# Shaping an antibody against acylphosphatase

The target is an acylphosphatase from Lactobacillales, a small enzyme that hydrolyses acyl phosphates.

Target sequence: MRAVTLKATGRVQGVGFRWATKVAADKCGVNGIVRNLMDGSVFIEAEGEDQRVQVFIDVVRQSPTDFGKVKHLEVHEVEPQNYHDFRITN

Starting antibody Fv: VH: EVQLLESGPELVRLGASVKVSCKASGYTSTKPFMYWVKQSHGKSLEWIGYIFPGRGETSYNQKFKGKATLTVDKSSSTAFMHLNSLTSEDSAVYYCARLEFNEEDDTIFDYWGQGTSVTVSS VL: DIVMTQAAPSVPVTPGESVSISCRSSKSALIFGLFNKLYWFLQRPGQSPQLLIYRGSNRFSGVPDRFSGSGSGTAFTLRISKVEAEDVGVYYCMQVDNDKFTFGGGTKLDVK

Modelled complex:
Amino acid sequence: MRAVTLKATGRVQGVGFRWATKVAADKCGVNGIVRNLMDGSVFIEAEGEDQRVQVFIDVVRQSPTDFGKVKHLEVHEVEPQNYHDFRITN
Amino acid sequence: EVQLLESGPELVRLGASVKVSCKASGYTSTKPFMYWVKQSHGKSLEWIGYIFPGRGETSYNQKFKGKATLTVDKSSSTAFMHLNSLTSEDSAVYYCARLEFNEEDDTIFDYWGQGTSVTVSS
Amino acid sequence: DIVMTQAAPSVPVTPGESVSISCRSSKSALIFGLFNKLYWFLQRPGQSPQLLIYRGSNRFSGVPDRFSGSGSGTAFTLRISKVEAEDVGVYYCMQVDNDKFTFGGGTKLDVK
Repeated sequence: MRAVTLKATGRVQGVGFRWATKVAADKCGVNGIVRNLMDGSVFIEAEGEDQRVQVFIDVVRQSPTDFGKVKHLEVHEVEPQNYHDFRITN
Repeated sequence: EVQLLESGPELVRLGASVKVSCKASGYTSTKPFMYWVKQSHGKSLEWIGYIFPGRGETSYNQKFKGKATLTVDKSSSTAFMHLNSLTSEDSAVYYCARLEFNEEDDTIFDYWGQGTSVTVSS
Repeated sequence: DIVMTQAAPSVPVTPGESVSISCRSSKSALIFGLFNKLYWFLQRPGQSPQLLIYRGSNRFSGVPDRFSGSGSGTAFTLRISKVEAEDVGVYYCMQVDNDKFTFGGGTKLDVK
């Protein structure tokens, strides 16, 4: 079990990024949340099997959207929250 | 409903400039994701560039860097494309288009202007 | 630069028949095995282009279910079943890659 938070900065709001992140999470088999922050960035919590979490991070880093672009991605290891699905919040 | 209305046809001389406008109506957002497409007579569609909502970030097809400049006037919900140093190869129909994304599902919306004919004469 | 190839510049069809339009890309449209950044547009005579299919296989709102997209990676197909006279026009594929939109050369559907 691995859990991370991600903060994506760049062209990430208003371009379908949160939805595309959910699609990526579901296909990678990771649980968590994605939401917009007031500063124009996107915040993600992701947890699951170590290899699946790493694949998900790689997808997010390279921008899982048609038109979005992640210019910078902060990754922090955290304790699992025991999510049962991946949700768009906010 | 969203409608995109482009400025009328332009007949311009070689070497001059032209500014095509694209006014959006039927929505409250001032942050459109707008893109522009060129179609020469009898030819395929060519992407020119887009302008991203928020800070007005742009991305251009390399072919049109230095030729086209995209801007937005947020107060009038109008996007503009400026073409400089016109040649006969710039004669075409120019479309503005808008993409909107529903961030909670896979729904998108795609809207197109009626096209602006630009004719460059000697 | 990406090259999008629609090998057939024109395809004749009789109303009621089905037709397939092919599109190939010099670079894979598939992002991390998740979804394809591939779009299909129709331009009817005298009209602006309109979106038909996005992300390879998703029908745009209001597009009849006789239109379907398939394929992945570098090869894509638009299928039109039970072609109607109103389906006449030029069909374009388009890929989004690295901030660039690249259209194919178009395939004219010639409805007889």

The site spans the target's Gln13–Gly16 loop, the helix after it, the Ser63–Gly68 loop and nearby strand residues such as Arg11. Numbering is sequential along each chain, not by an antibody scheme. All structures and binding effects here are model predictions, not experimental findings. Each step modifies the reference, the best design so far.

## CDR-H3 and its light-chain neighbours

Does a variant with heavy-chain F101T, N102S and E103V at least match the starting reference?

Prediction: No, it falls far short. In the reference, heavy-chain Phe101 rests against target Val15 and Phe67, while Glu103 hydrogen-bonds to the Gly14–Gly16 backbone and pairs with Arg18. The variant cannot be placed reliably. Losing that carboxylate is a plausible cause, though three replacements share the result.

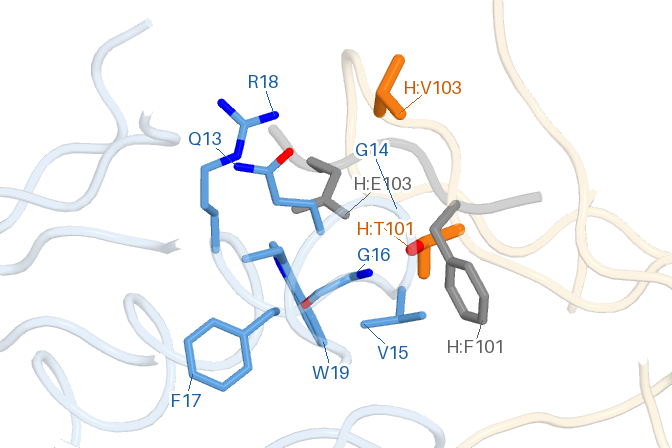
Heavy-chain E103V and F101T, overlaid on the earlier pose near target Gln13–Trp19, with old side chains gray, new ones orange and target residues blue. Dashes in these pictures mark polar contacts in a single prediction; some don't hold up in repeat predictions, and the text doesn't count them.

What does heavy-chain N102D do to target engagement?

Prediction: It probably weakens it. Heavy-chain Asn102 only grazes target Trp19, and aspartate makes no lasting contact. Neighbouring Glu103 loses hydrogen bonds to the backbone of target Arg18 and Trp19, so extra charge may unsettle this already acidic loop.

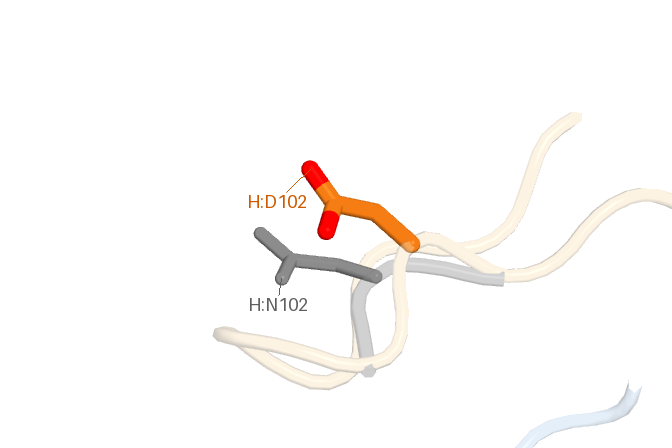
Heavy-chain N102D, with no target residue near enough to draw.

Does light-chain F35L favour or disfavour binding?

Prediction: It disfavours binding. The CDR-L1 phenylalanine lies against target Ala20 and Thr65, whereas leucine keeps no stable contact. Some heavy-chain contacts also disappear, suggesting that the ring helps seat the whole antibody.

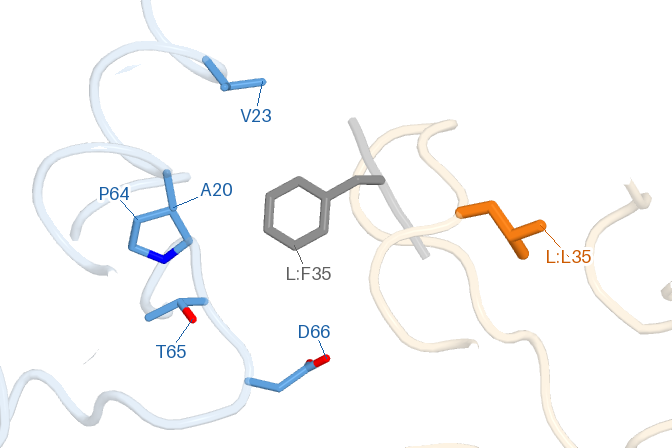
Light-chain F35L near target Ala20, Val23 and Pro64–Asp66.

Is the binder improved by heavy-chain D106L with light-chain F32Y and K37E?

Prediction: It appears not; binding worsens. Heavy-chain Leu106 still meets target Trp19, and light-chain Tyr32 keeps Val59 but loses Gln62. Light-chain Glu37 replaces a lysine lying against target Asp66, which loses its bonds to light-chain Tyr39 and Arg55. Charge repulsion may contribute.

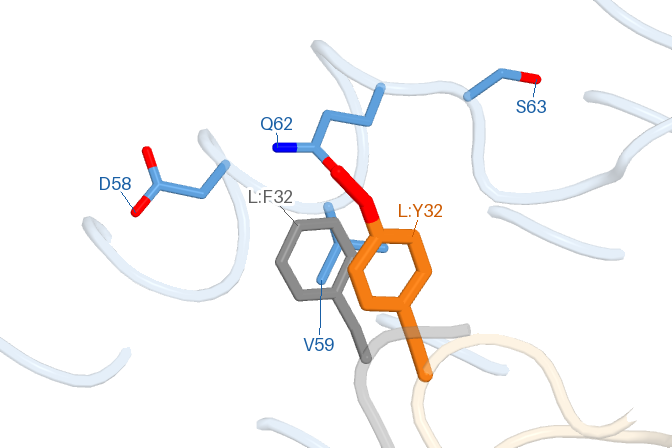
Light-chain F32Y near target Asp58, Val59, Gln62 and Ser63.

Do heavy-chain F101V, E103D and D105S together meet the reference's standard?

Prediction: Yes, and they surpass it. Heavy-chain Val101 retains target Val15 and Phe67, and Ser105, like the aspartate before it, only brushes Trp19. The shorter Asp103 hydrogen-bonds along the Gly14–Phe17 backbone and still pairs with Arg18, which gains heavy-chain Glu104 as another partner. Successive backbone amides can cradle a carboxylate, which may explain the fit. All three replacements enter the reference.

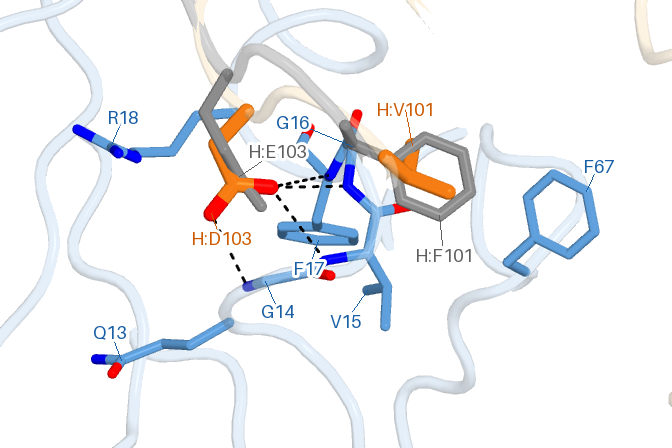
Heavy-chain E103D and F101V near target Gln13–Arg18 and Phe67.

How does engagement respond to heavy-chain E104K and S105D with light-chain I31V?

Prediction: It is probably much weaker. Lysine at heavy-chain 104 turns a salt bridge with target Arg18 into a likely repulsion, while position 105 stays peripheral. Light-chain Val31 also loses isoleucine's hold on target Pro64 and Thr65. Either change could be costly.

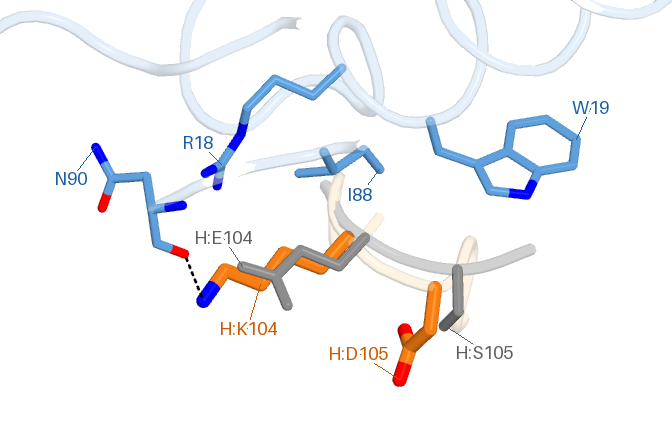
Heavy-chain E104K and S105D near target Arg18, Trp19 and Ile88.

## The flanks at CDR-L1 and CDR-H2

Do light-chain F32W, L34W and Y39V help or hinder binding?

Prediction: They do neither, so the reference stays. Light-chain Trp32 trades target Gln62 for Val55 and keeps Val59. Trp34 retains Lys27 but loses Val23 and Ala24, and Val39 touches Asp66 without tyrosine's hydrogen bond. New heavy-chain contacts with target Arg11, Gly14 and Lys71 may offset the losses.

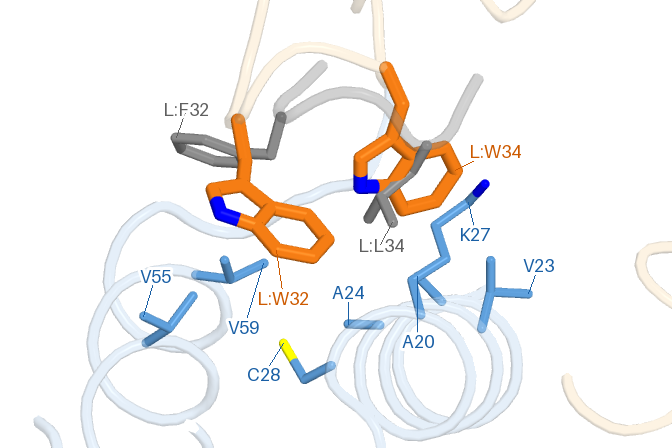
Light-chain L34W and F32W near target Val23, Ala24, Lys27, Val55 and Val59.

Do heavy-chain F52L and E57D with light-chain L34F make a better binder?

Prediction: Apparently not; binding declines. Heavy-chain Leu52 gains contact with target Arg11, but the shorter Asp57 loses salt bridges to Arg11 and Lys71. Light-chain Phe34 reaches target Cys28 and Val59, while nearby Ile31 lets go of Pro64 and Thr65. The new packing seems not to repay these losses.

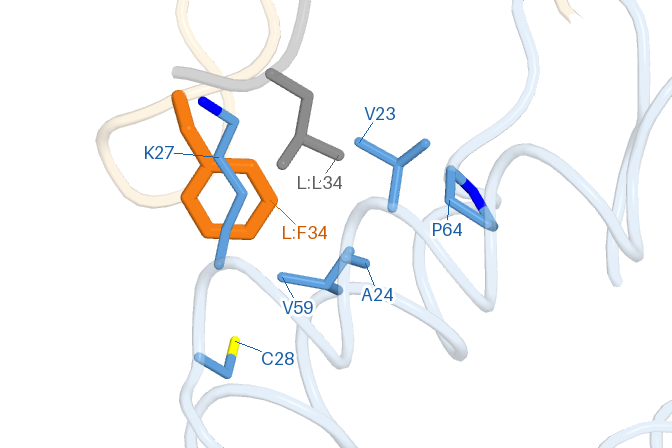
Light-chain L34F near target Val23, Ala24, Lys27, Cys28 and Val59.

Can heavy-chain F33V and F52Q with light-chain F32Y hold level with the reference?

Prediction: No, they fall well below it, and the model finds no dependable binding orientation. In the reference, heavy-chain Phe33 meets target Phe67, heavy-chain Phe52 lacks a steady partner, and light-chain Phe32 meets Val59 and Gln62. Removing the ring beside Phe67 may matter, but that replacement is not tested alone.

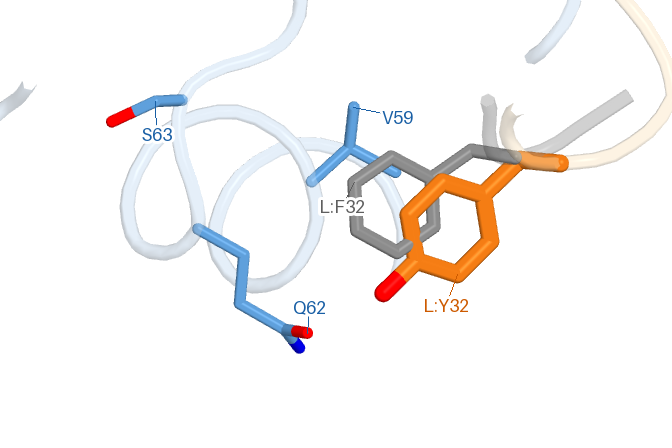
Light-chain F32Y, overlaid on the earlier pose near target Val59, Gln62 and Ser63.

What follows for engagement from heavy-chain R55N?

Prediction: Probably stronger engagement. This CDR-H2 arginine skims target Gly10 and Arg11, while asparagine has no persistent contact. Removing a positive charge near Arg11 plausibly eases repulsion, and light-chain Asp99 gains a salt bridge to target Lys69. R55N joins the reference.

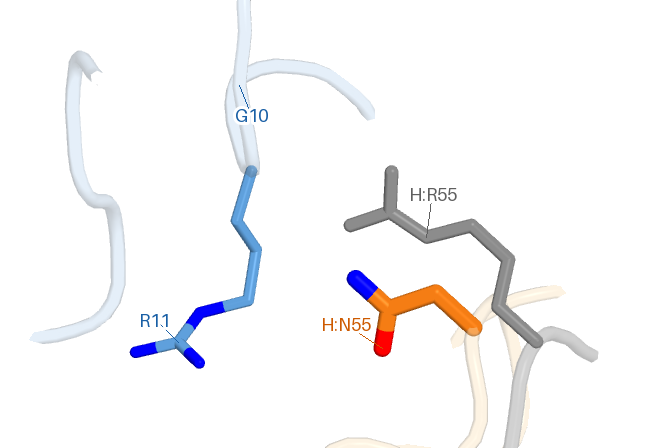
Heavy-chain R55N near target Gly10 and Arg11.

## Around target Arg18, Trp19 and Asp66

Is binding favoured by heavy-chain D103N and S105Y with light-chain F32W?

Prediction: It is strongly disfavoured. Heavy-chain Asn103 resembles aspartate in shape but loses the backbone hydrogen bonds and the salt bridge to target Arg18, as though the cradle needs a charge. Heavy-chain Tyr105 finds no partner. Light-chain Trp32 also gives up most of phenylalanine's packing, so the cause may be shared.

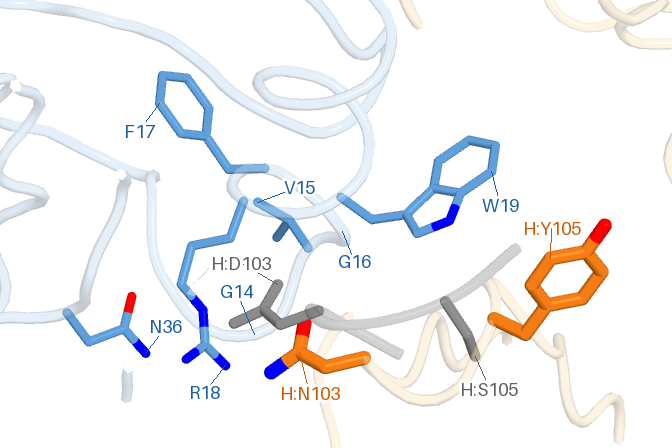
Heavy-chain D103N and S105Y near target Gly14–Trp19 and Asn36.

Does heavy-chain D106P improve the binder?

Prediction: It appears not; little changes. Proline sits against target Trp19 just as aspartate does, suggesting that this contact needs no charge. The reference keeps aspartate.

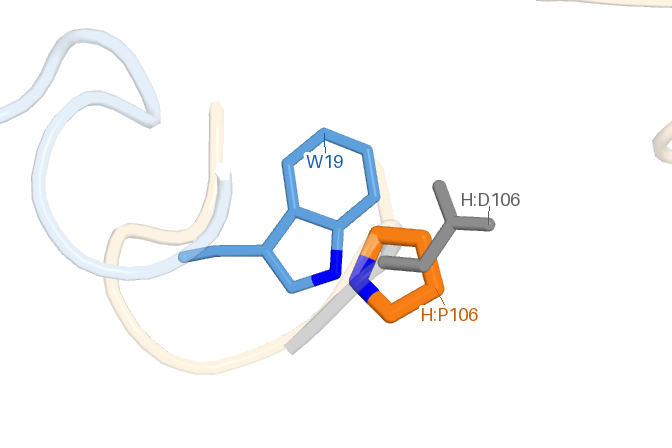
Heavy-chain D106P beside target Trp19.

Does a variant with light-chain L34Y, Y39F and V96D clear the bar the reference sets?

Prediction: No, it misses by a wide margin. Light-chain Tyr34 keeps target Lys27 but loses Val23 and Ala24, and Phe39 cannot hydrogen-bond to Asp66. Similar losses are tolerated in the earlier step containing Y39V, which casts suspicion on V96D. It swaps hydrophobic contact with target Phe67 for a negative charge near Asp66.

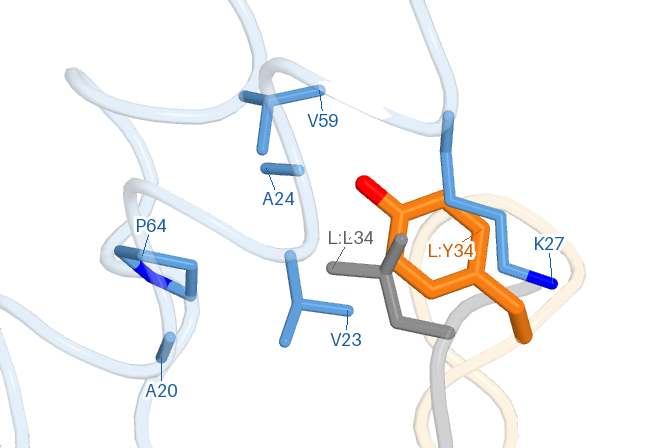
Light-chain L34Y near target Val23, Ala24, Lys27 and Val59.

What effect do heavy-chain E104D and D106P with light-chain D99A have on engagement?

Prediction: They probably strengthen it. Heavy-chain Asp104 keeps the bridge to target Arg18 but leaves Ile88, and Pro106 stays on Trp19. Light-chain Ala99 gives up bridges to target Arg11 and Lys69, instead touching Phe67 and bonding backbone to backbone with Asp66. Neighbouring Asn98 gains hydrogen bonds to Arg11 and Asp66. Since D106P alone changes little, a closer CDR-L3 fit may contribute. All three are carried forward.

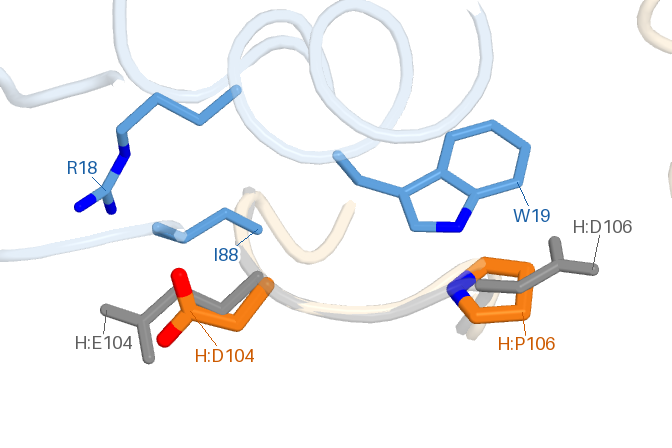
Heavy-chain E104D and D106P near target Arg18, Trp19 and Ile88.

Do heavy-chain E57D and light-chain I31Y and K37T work for or against binding?

Prediction: Neither, and the reference stands. Heavy-chain Asp57 preserves the bridge to target Arg11, and light-chain Thr37 still touches Asp66. Light-chain Tyr31 adds hydrogen bonds to the backbone of target Ser63 and Thr65, but adjacent Phe32 loses Val59 and Pro64, perhaps cancelling the gain.

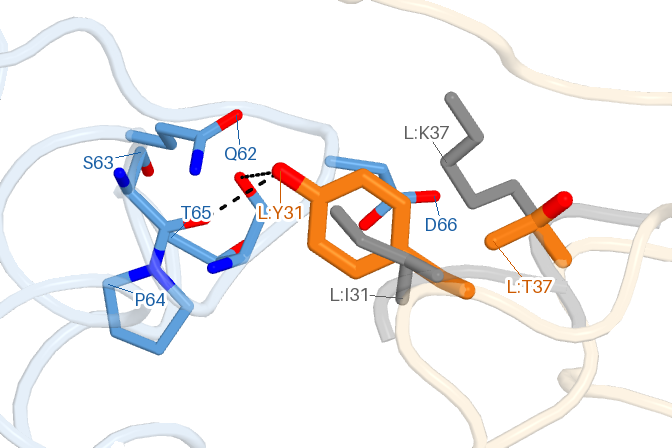
Light-chain I31Y and K37T near target Gln62–Asp66.

Is the binder better with heavy-chain P106F and light-chain Y39R and R55V?

Prediction: It appears not; binding worsens sharply. Heavy-chain Phe106 maintains contact with target Trp19. Light-chain Val55 loses arginine's packing on Trp19 and its salt bridge to Asp66, while Arg39 fails to replace tyrosine's hydrogen bond. Stripping Asp66 of both partners is a likely cost.

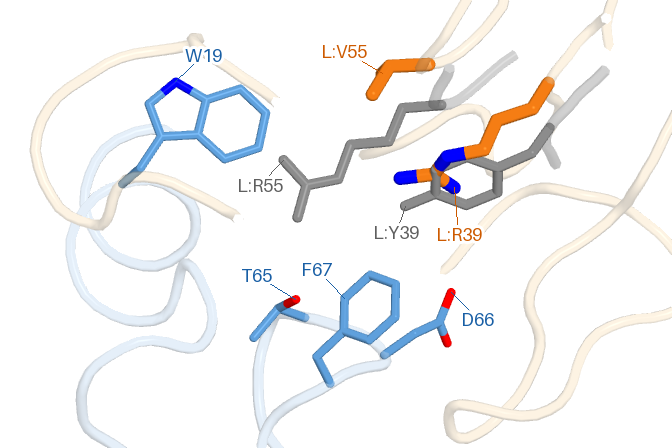
Light-chain R55V and Y39R near target Trp19 and Thr65–Phe67.

## The whole interface

The best design carries heavy-chain R55N, F101V, E103D, E104D, D105S and D106P with light-chain D99A. It is predicted to bind far better than the start, with a confidently modelled interface.

Final sequence: VH: EVQLLESGPELVRLGASVKVSCKASGYTSTKPFMYWVKQSHGKSLEWIGYIFPGNGETSYNQKFKGKATLTVDKSSSTAFMHLNSLTSEDSAVYYCARLEVNDDSPTIFDYWGQGTSVTVSS VL: DIVMTQAAPSVPVTPGESVSISCRSSKSALIFGLFNKLYWFLQRPGQSPQLLIYRGSNRFSGVPDRFSGSGSGTAFTLRISKVEAEDVGVYYCMQVDNAKFTFGGGTKLDVK

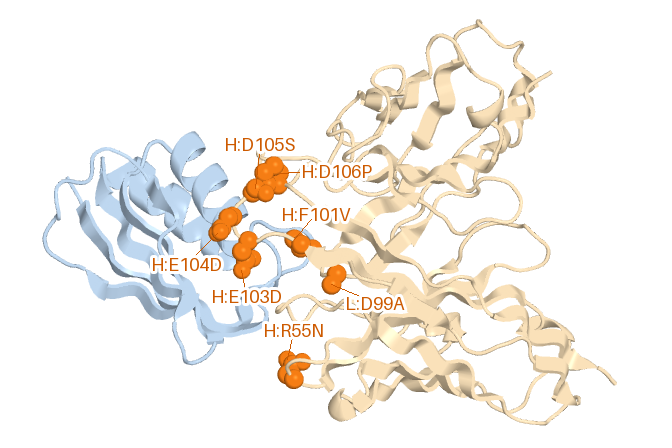
The final complex, with the target pale blue, the binder pale orange and side chains differing from the start as orange spheres.

What does this target want from a binder?

The predictions favour a carboxylate at heavy-chain 103, aspartate in the best design, cradled by the target's Gly14–Phe17 backbone, with another acid at 104 facing Arg18. Target Phe67 suits hydrophobic neighbours, including heavy-chain Phe33 and Val101 and light-chain Val96 and Ala99. Target Asp66 pairs with light-chain Arg55 and Tyr39, though the tyrosine can be spared in one combination. Target Arg11 suits an acid at heavy-chain 57 and hydrogen bonds from heavy-chain Tyr50 and light-chain Asn98. CDR-L1 needs sizeable side chains with hydrophobic surface at 31, 32 and 34, and a ring at 35.

The predictions argue against neutralising heavy-chain 103, putting aspartate at heavy-chain 102, bringing positive charge near target Arg11 or Arg18, or adding acidic side chains beside target Asp66.